# A nanobody against a UPF0033 domain protein

The target is a UPF0033 domain-containing protein from Actinomycetota, possibly a single domain of it: MTYQIDVTIDAKGQKCPMPVLLASRAARKLASGQILLVEATDGGSRTDIPSWAKDTGNELLERTSENGVYRYIIRKK

The starting binder is a 124-residue nanobody: EVQLVESGGGLVQPGGSLRLSCAASGFSIGLSHMSWVRQAPGKGLEWIGRIAFYDTIHYNPSLKSLVTISRDNSKNTLYLQMNSLRAEDTATYYCAKSATSSGPGLGLEGLAYWGQGTTVTVSS

Folding the sequences together gives this model.
């Protein structure tokens, strides 16, 4: 499924917890239902982003990995 | 070196209020999950609540009506506001840092660094 992304956050090269911190800051500015894409290279994001989404009630729609880049698509609650 | 120093404890009358502070050094509280924990005399540890570095706060349900956790990242300081205090709230109060940026872990597990505690006595 292809999502229409409202905001993209480039967290490549950032170490944990920075991908989550950047995602959280971006999500605060979004309206309910808007879509956030986070791109990260730190392996810790694979645990931290899903945990943050669950903790905050945001929906993790997709999680993919290609060429060492993890992509997380999240719908703002 | 990670250090946590609690302050603000003392004697307070039933129904009173008190704000505890936890001054942190050696790390940024804005990048850590932080908890408050207490231990009443002769009792075990009781987890009070946790503030995530992304500002989500979870409270022990039995205490949520009594406490408010906050922090000031610019002062690297964690706070616990307590209201409507009762004799059973007499305890040593600790702040603690989680070992990792692990997600929704709640309670006492994973708290790696602790302060010395500050003592609150609620008495007439």
């Amino acid at each position: 499924m292809t999502y229409q992304i409202d905001v993209t956050i480039d967290a490549k090269g950032q170490k944990c917890p920075m991908p989550v911190l950047l995602a959280s800051r971006a999500a605060r500015k979004l309206a309910s239902g808007q879509i956030l894409l986070v791109e990260a290279t730190d392996g810790g994001s694979r645990t931290d982003i899903p945990s943050w989404a669950k903790d905050t009630g945001n929906e993790l729609l997709e999680r993919t990995s290609e060429n060492g880049v993890y992509r997380y698509i999240i719908r703002k609650k | 070196e990670v250090q946590l120093v609690e302050s603000g404890g003392g004697l307070v009358q039933p129904g009173g209020s008190l704000r505890l502070s936890c001054a942190a050094s050696g790390f940024s509280i804005g990048l850590s999950h932080m908890s408050w924990v207490r231990q009443a005399p002769g009792k075990g540890l009781e987890w009070i609540g946790r503030i995530a570095f992304y500002d989500t706060i979870h409270y022990n349900p039995s205490l949520k009506s009594l406490v408010t956790i906050s922090r000031d990242n610019s002062k690297n300081t964690l706070y616990l506001q307590m209201n409507s205090l009762r004799a059973e709230d007499t305890a040593t109060y600790y702040c603690a840092k989680s070992a990792t940026s692990s997600g929704p872990g709640l309670g006492l597990e994973g708290l790696a660094y602790w302060g010395q505690g500050t003592t609150v006595t609620v008495s007439s």

Residues are numbered sequentially along each chain, not by an antibody scheme. All structures are models of the target–binder complex, and all binding outcomes are predictions drawn from them, not measurements.

## The site

The site is largely helical. The target's Val20, Leu21 and Trp52 offer nonpolar surface beside a loop bearing Cys16 and Pro17, while its Arg28, Asp48 and Asp55 supply charge.

The starting binder engages mostly through CDR2, the second of its three recognition loops, with Leu31 contributing from CDR1 and Ser101 from CDR3. Each design is made from, and compared with, the best so far, called the baseline.

## Tyr54 in CDR2

The first design puts lysine in place of the binder's Tyr54 and threonine in place of Pro104. Tyr54 rests against the target's Val20, Trp52, Asp55 and Thr56, hydrogen-bonds to that aspartate, and makes a backbone hydrogen bond to target Arg28. Pro104, in CDR3, has no lasting contact. The pair merits a look because it is predicted to impair binding. No reliable bound arrangement emerges, and this design alone cannot divide the blame.

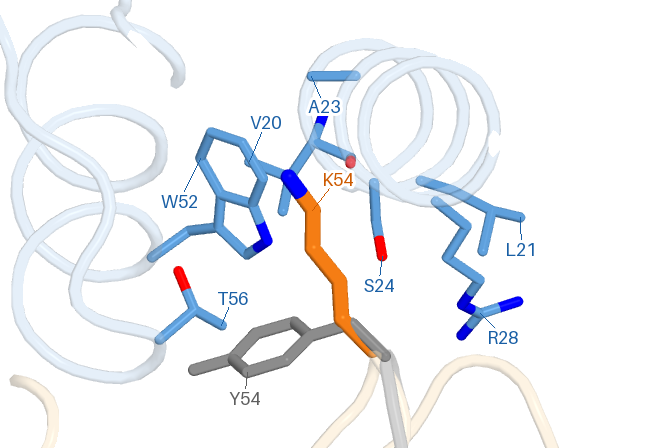
Lysine (orange) in place of Tyr54 (gray), overlaid on the baseline pose, with target residues including Val20, Arg28 and Trp52 in blue. These views use one predicted model apiece and draw its polar contacts as dashes; the discussion ignores those that don't recur across predictions.

The next design has only lysine in place of Tyr54, removing the same ring from the same neighbors. The modeled complex suggests looser binding than the baseline's. The binder again cannot be placed with confidence, so lysine suffices for a loss. A flexible cation probably cannot replace the ring's broad packing surface, and target Arg28 may repel it.

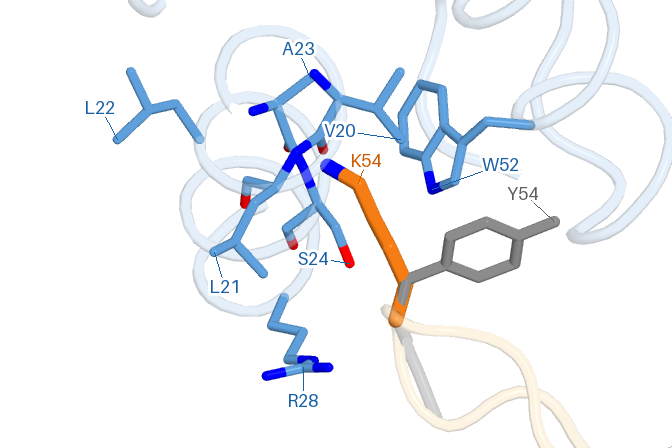
Lysine in place of Tyr54, overlaid on the baseline pose near target Val20, Leu21, Arg28 and Trp52.

## CDR1 and the polar side of CDR2

Asparagine in place of the binder's Leu31 comes with valine in place of its Thr56. Leu31 lies against target Pro17, while the threonine only grazes the target's Asp55 and Thr56. The predicted verdict is neutral, and the baseline stays. Asn31 now meets target Leu21, and Val56 leans on target Asp55. However, the binder's Phe53 loses target Pro17, and Tyr54 loses target Val20 and its backbone bond to Arg28. The gains and losses plausibly cancel.

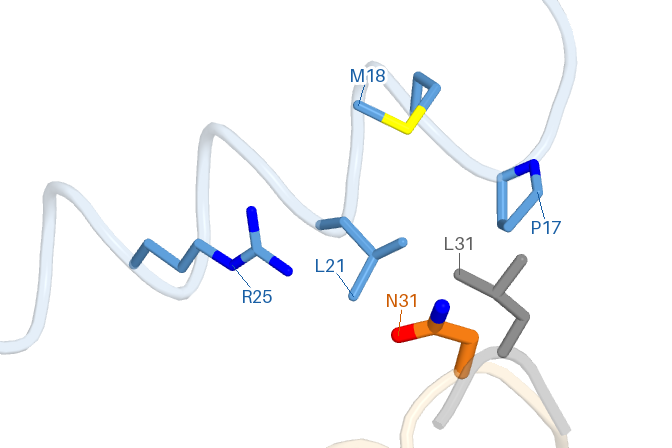
Asparagine in place of Leu31, with target Pro17, Met18, Leu21 and Arg25.

Glutamine in place of the binder's Asp55 alters a residue that forms a salt bridge with target Arg28. Predicted binding is down against the baseline. The model gives no dependable contacts, but a neutral amide cannot form an ion pair, which suggests that the charge matters.

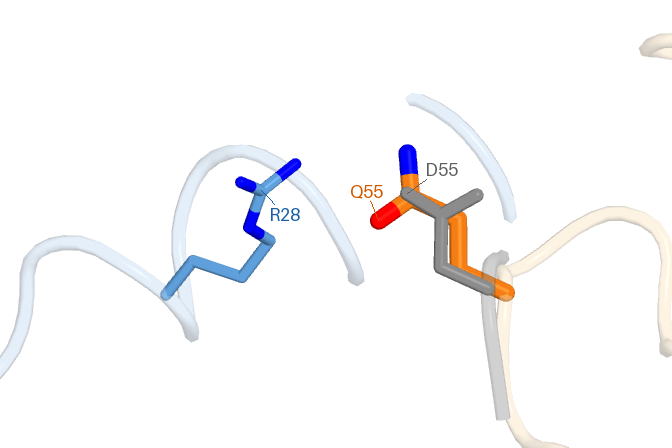
Glutamine in place of binder Asp55, with target Arg28.

Histidine goes in place of the binder's Ala52, which just brushes target Asp55. In silico, affinity declines relative to the baseline. The binding geometry is uncertain; a ring may simply be too large for a spot occupied by a methyl group.

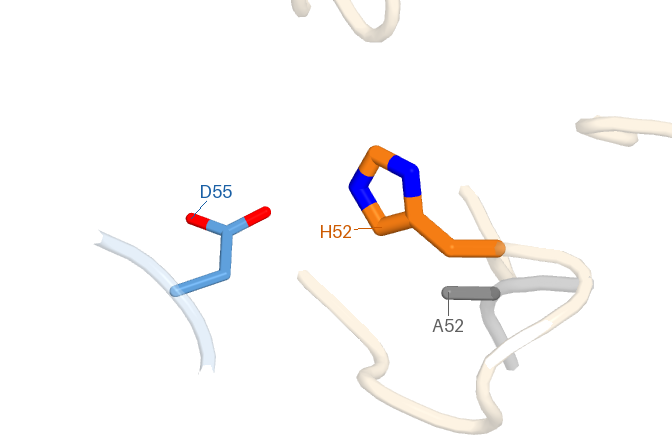
Histidine in place of Ala52, with target Asp55.

## The target's aspartates and the Pro17 patch

Tyrosine in place of the binder's Arg50, in CDR2, is paired with aspartate in place of Ser101. Arg50 forms a salt bridge with target Asp55, and Ser101 hydrogen-bonds to target Asp48. The design is of interest because it weakens predicted binding. No convincing complex results. Removing a positive charge and adding a negative one both seem ill suited to acidic partners, though their effects are not separated.

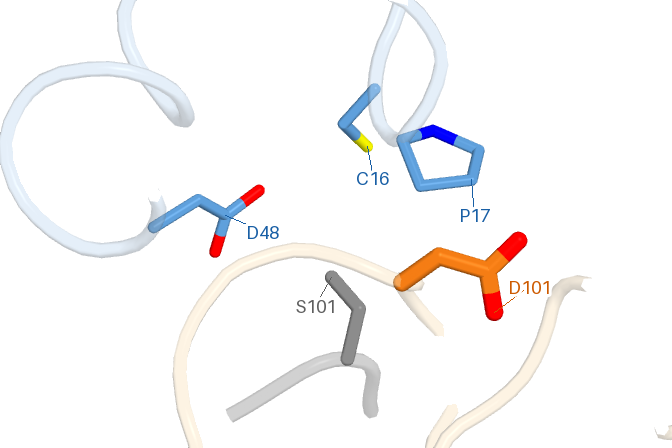
Aspartate in place of Ser101, with target Cys16, Pro17 and Asp48.

Another design has tryptophan in place of Phe53 and lysine in place of Pro104. The phenylalanine, in CDR2, covers the target's Pro17, Val20 and Leu21, whereas the proline has no regular partner. Modeling suggests that the pair loosens binding. With the binder's position unresolved, either crowding by the larger ring or a change in CDR3 could be responsible.

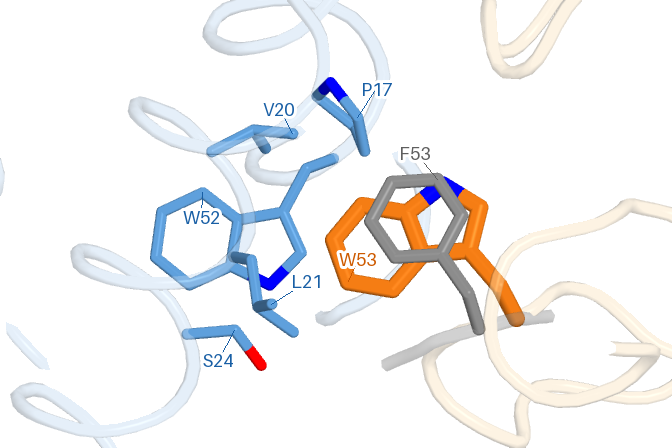
Tryptophan in place of Phe53, with target Pro17, Val20, Leu21 and Trp52.

Phenylalanine in place of Ser101, the partner of target Asp48, accompanies glycine in place of the unengaged Pro104. The computed verdict is a loss. No new contacts can be trusted. The bulky ring forfeits a hydroxyl and glycine may slacken the loop, and either could be costly.

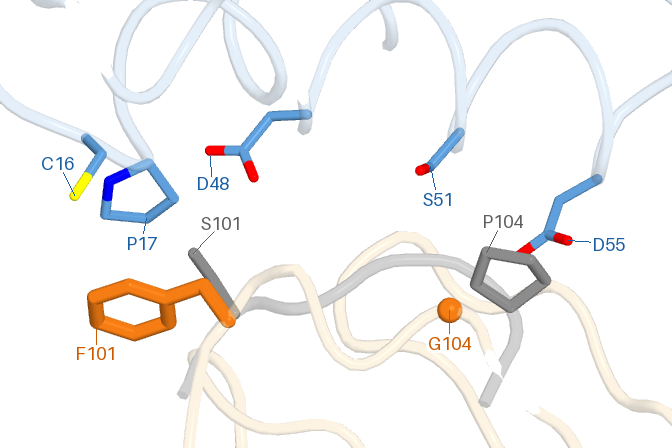
Phenylalanine in place of Ser101 and glycine in place of Pro104, with target Cys16, Pro17, Asp48 and Ser51.

Tyrosine in place of Leu31 and asparagine in place of Ala52 change one residue that sits on target Pro17 and another that skims target Asp55. Expected binding is down against the baseline, still the starting design. The model finds no firm placement. Both side chains grow, so crowding is possible at either position.

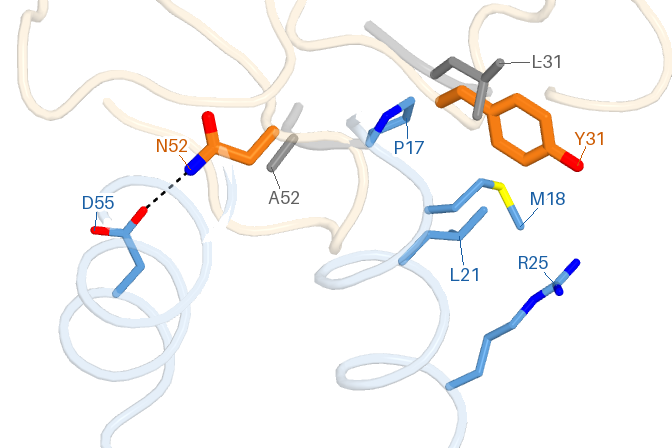
Tyrosine in place of Leu31 and asparagine in place of Ala52, with target Pro17, Leu21 and Asp55.

## CDR3 and the neighboring loops

Alanine goes in place of Ser102, a CDR3 residue with no consistent hold on the target. In silico, affinity improves, and this design becomes the baseline. Ala102 makes a backbone hydrogen bond to target Asp48. Since a methyl group cannot make that bond itself, alanine probably acts by favoring a loop shape that presents the main chain.

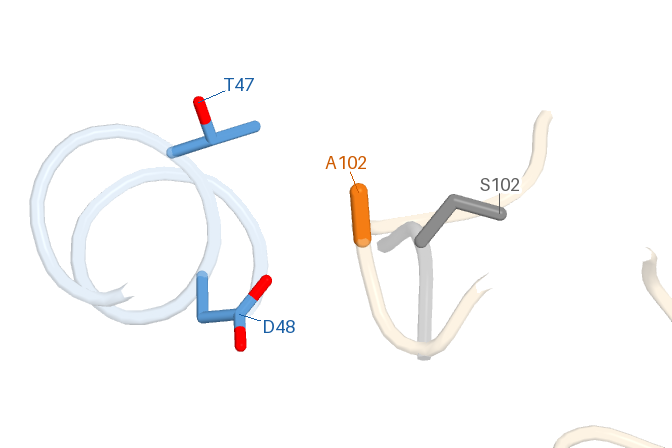
Alanine in place of Ser102, with target Thr47 and Asp48.

With Ala102 retained, tyrosine in place of Leu31 joins valine in place of binder Thr56. The leucine contacts target Pro17, and the threonine scarcely reaches the target's Asp55 and Thr56. The combination deserves attention because it is predicted to impair binding severely. It yields no credible bound structure. Valine was tolerated alongside Asn31, and both designs with Tyr31 lose, so suspicion falls on the ring, although it is never tested alone.

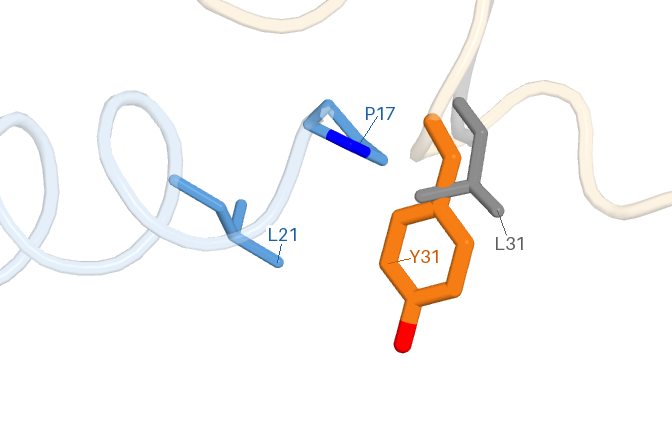
Tyrosine in place of Leu31, with target Pro17 and Leu21.

Histidine in place of Thr100 changes another CDR3 residue without a stable target contact. The modeled complex suggests weaker binding than the baseline's. The placement is doubtful, and the contacts offer no explanation.

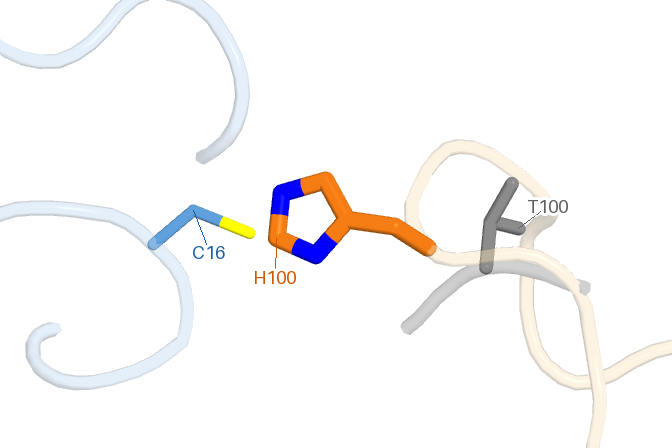
Histidine in place of Thr100, with target Cys16.

Proline in place of Ser101 replaces the residue that hydrogen-bonds to target Asp48 in the starting complex. The predicted verdict is a loss. No clear binding mode appears. Proline has neither a hydroxyl nor a backbone NH, and in this version of the loop it may gain nothing in exchange.

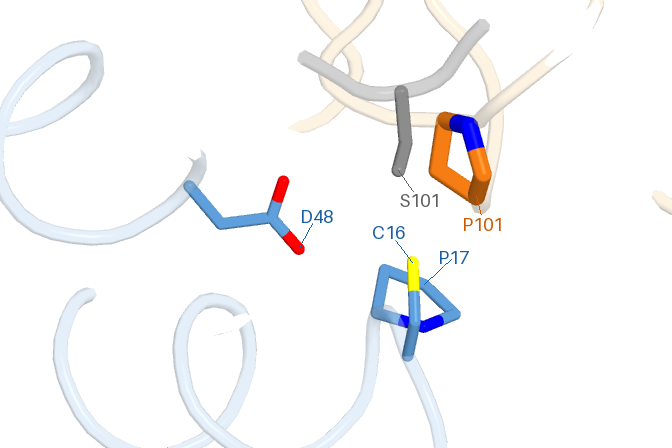
Proline in place of Ser101, with target Cys16, Pro17 and Asp48.

Isoleucine in place of Phe53 is combined with valine in place of binder Thr56. The ring spans the target's Pro17, Val20 and Leu21, and the threonine lightly touches the target's Asp55 and Thr56. Predicted binding is down against the baseline. The complex is too uncertain to read; reduced coverage of the nonpolar patch could contribute, but neither mutation is isolated.

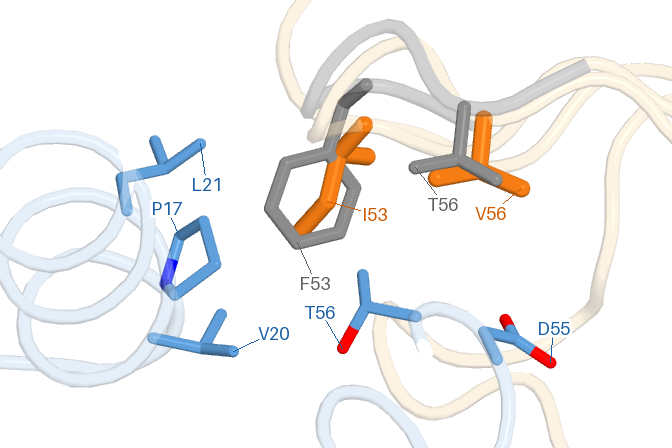
Isoleucine in place of Phe53 and valine in place of binder Thr56, with the target's Pro17, Val20, Leu21, Asp55 and Thr56.

Histidine in place of Thr100 now comes with proline in place of Ser101. The threonine has no steady partner, and the serine's original partner is target Asp48. In silico, affinity improves over the baseline, and both mutations are carried forward. His100 lies against target Cys16 and Asp48 and hydrogen-bonds to the latter, while Pro101 settles on target Cys16 and Pro17. Ala102 trades its backbone bond for packing against target Pro17, Val20 and Asp48, and the binder's His58 loses a hydrogen bond to the backbone of target Asp55.

Each mutation alone loses on this same baseline, so the gain belongs to the pair. Proline plausibly shapes the loop so that histidine can reach the target, while histidine takes over the serine's bond to Asp48.

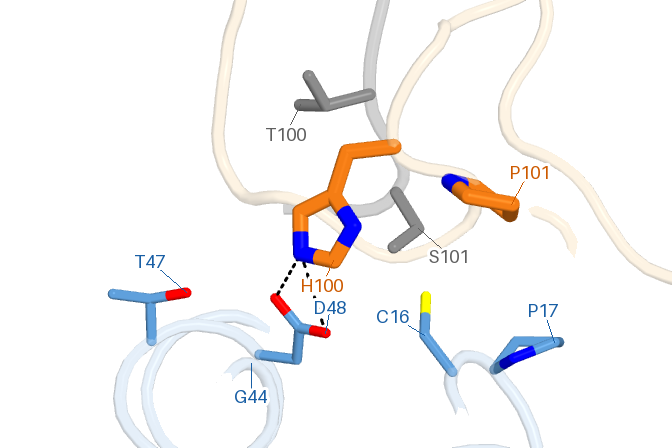
Histidine in place of Thr100 and proline in place of Ser101, with target Cys16, Pro17, Thr47 and Asp48.

On this baseline, isoleucine in place of Phe53 is paired with serine in place of Gly105. Phe53 still covers target Pro17, Val20 and Leu21, and Gly105, in CDR3, makes no persistent contact. The pair merits a look because it improves predicted binding, and both mutations are kept. Ile53 holds target Pro17 and Leu21 but not Val20, and Ser105 finds no steady partner. His100 loses its bond and packing with target Asp48, and Ala102 leaves target Val20. These contacts do not explain the gain. Isoleucine's earlier loss came with a different companion mutation and a different CDR3, so context may matter, and neither change can take sole credit.

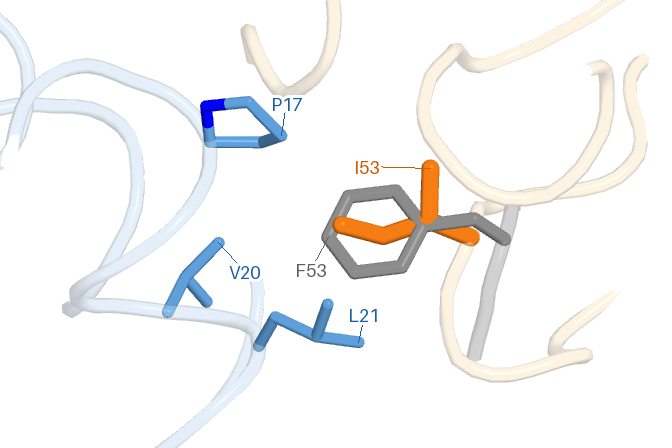
Isoleucine in place of Phe53, with target Pro17, Val20 and Leu21.

## The interface as a whole

The best design carries Ile53, His100, Pro101, Ala102 and Ser105. It is predicted to bind far better than the starting nanobody, and its interface is modeled with confidence.

Its sequence is: EVQLVESGGGLVQPGGSLRLSCAASGFSIGLSHMSWVRQAPGKGLEWIGRIAIYDTIHYNPSLKSLVTISRDNSKNTLYLQMNSLRAEDTATYYCAKSAHPAGPSLGLEGLAYWGQGTTVTVSS

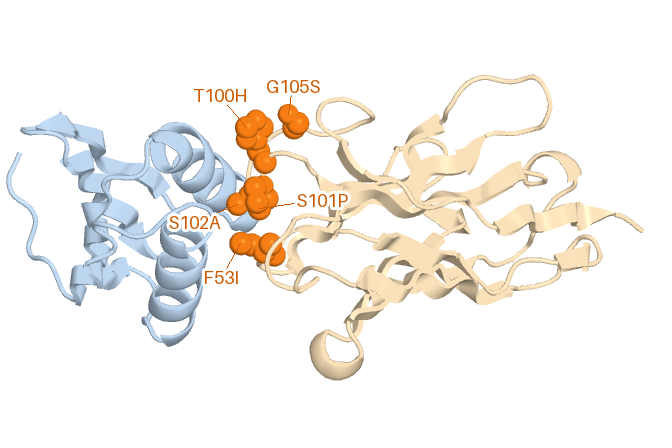
The final complex, with the target pale blue, the binder pale orange and the side chains that differ from the start as orange spheres.

The predictions favor a binder that keeps its CDR2 core: an aromatic, hydrogen-bonding Tyr54 against target Val20, Trp52 and Asp55, a positive Arg50 opposite target Asp55, and a negative residue at binder position 55 opposite target Arg28. The binder's Thr56 and His58 also rest on target Asp55, with His58 adding a hydrogen bond.

Around target Cys16, Pro17 and Leu21, they favor nonpolar side chains of modest size: leucine at 31, isoleucine or phenylalanine at 53 depending on context, alanine at 102, and proline at 101 provided that histidine occupies 100.

They disfavor lysine at binder position 54, glutamine at 55, histidine at 52, and either half of the His100–Pro101 pair alone. Tyrosine at 31, tryptophan at 53, aspartate or phenylalanine at 101, and replacements for Arg50 or Pro104 also warrant caution, though that evidence comes only from paired mutations.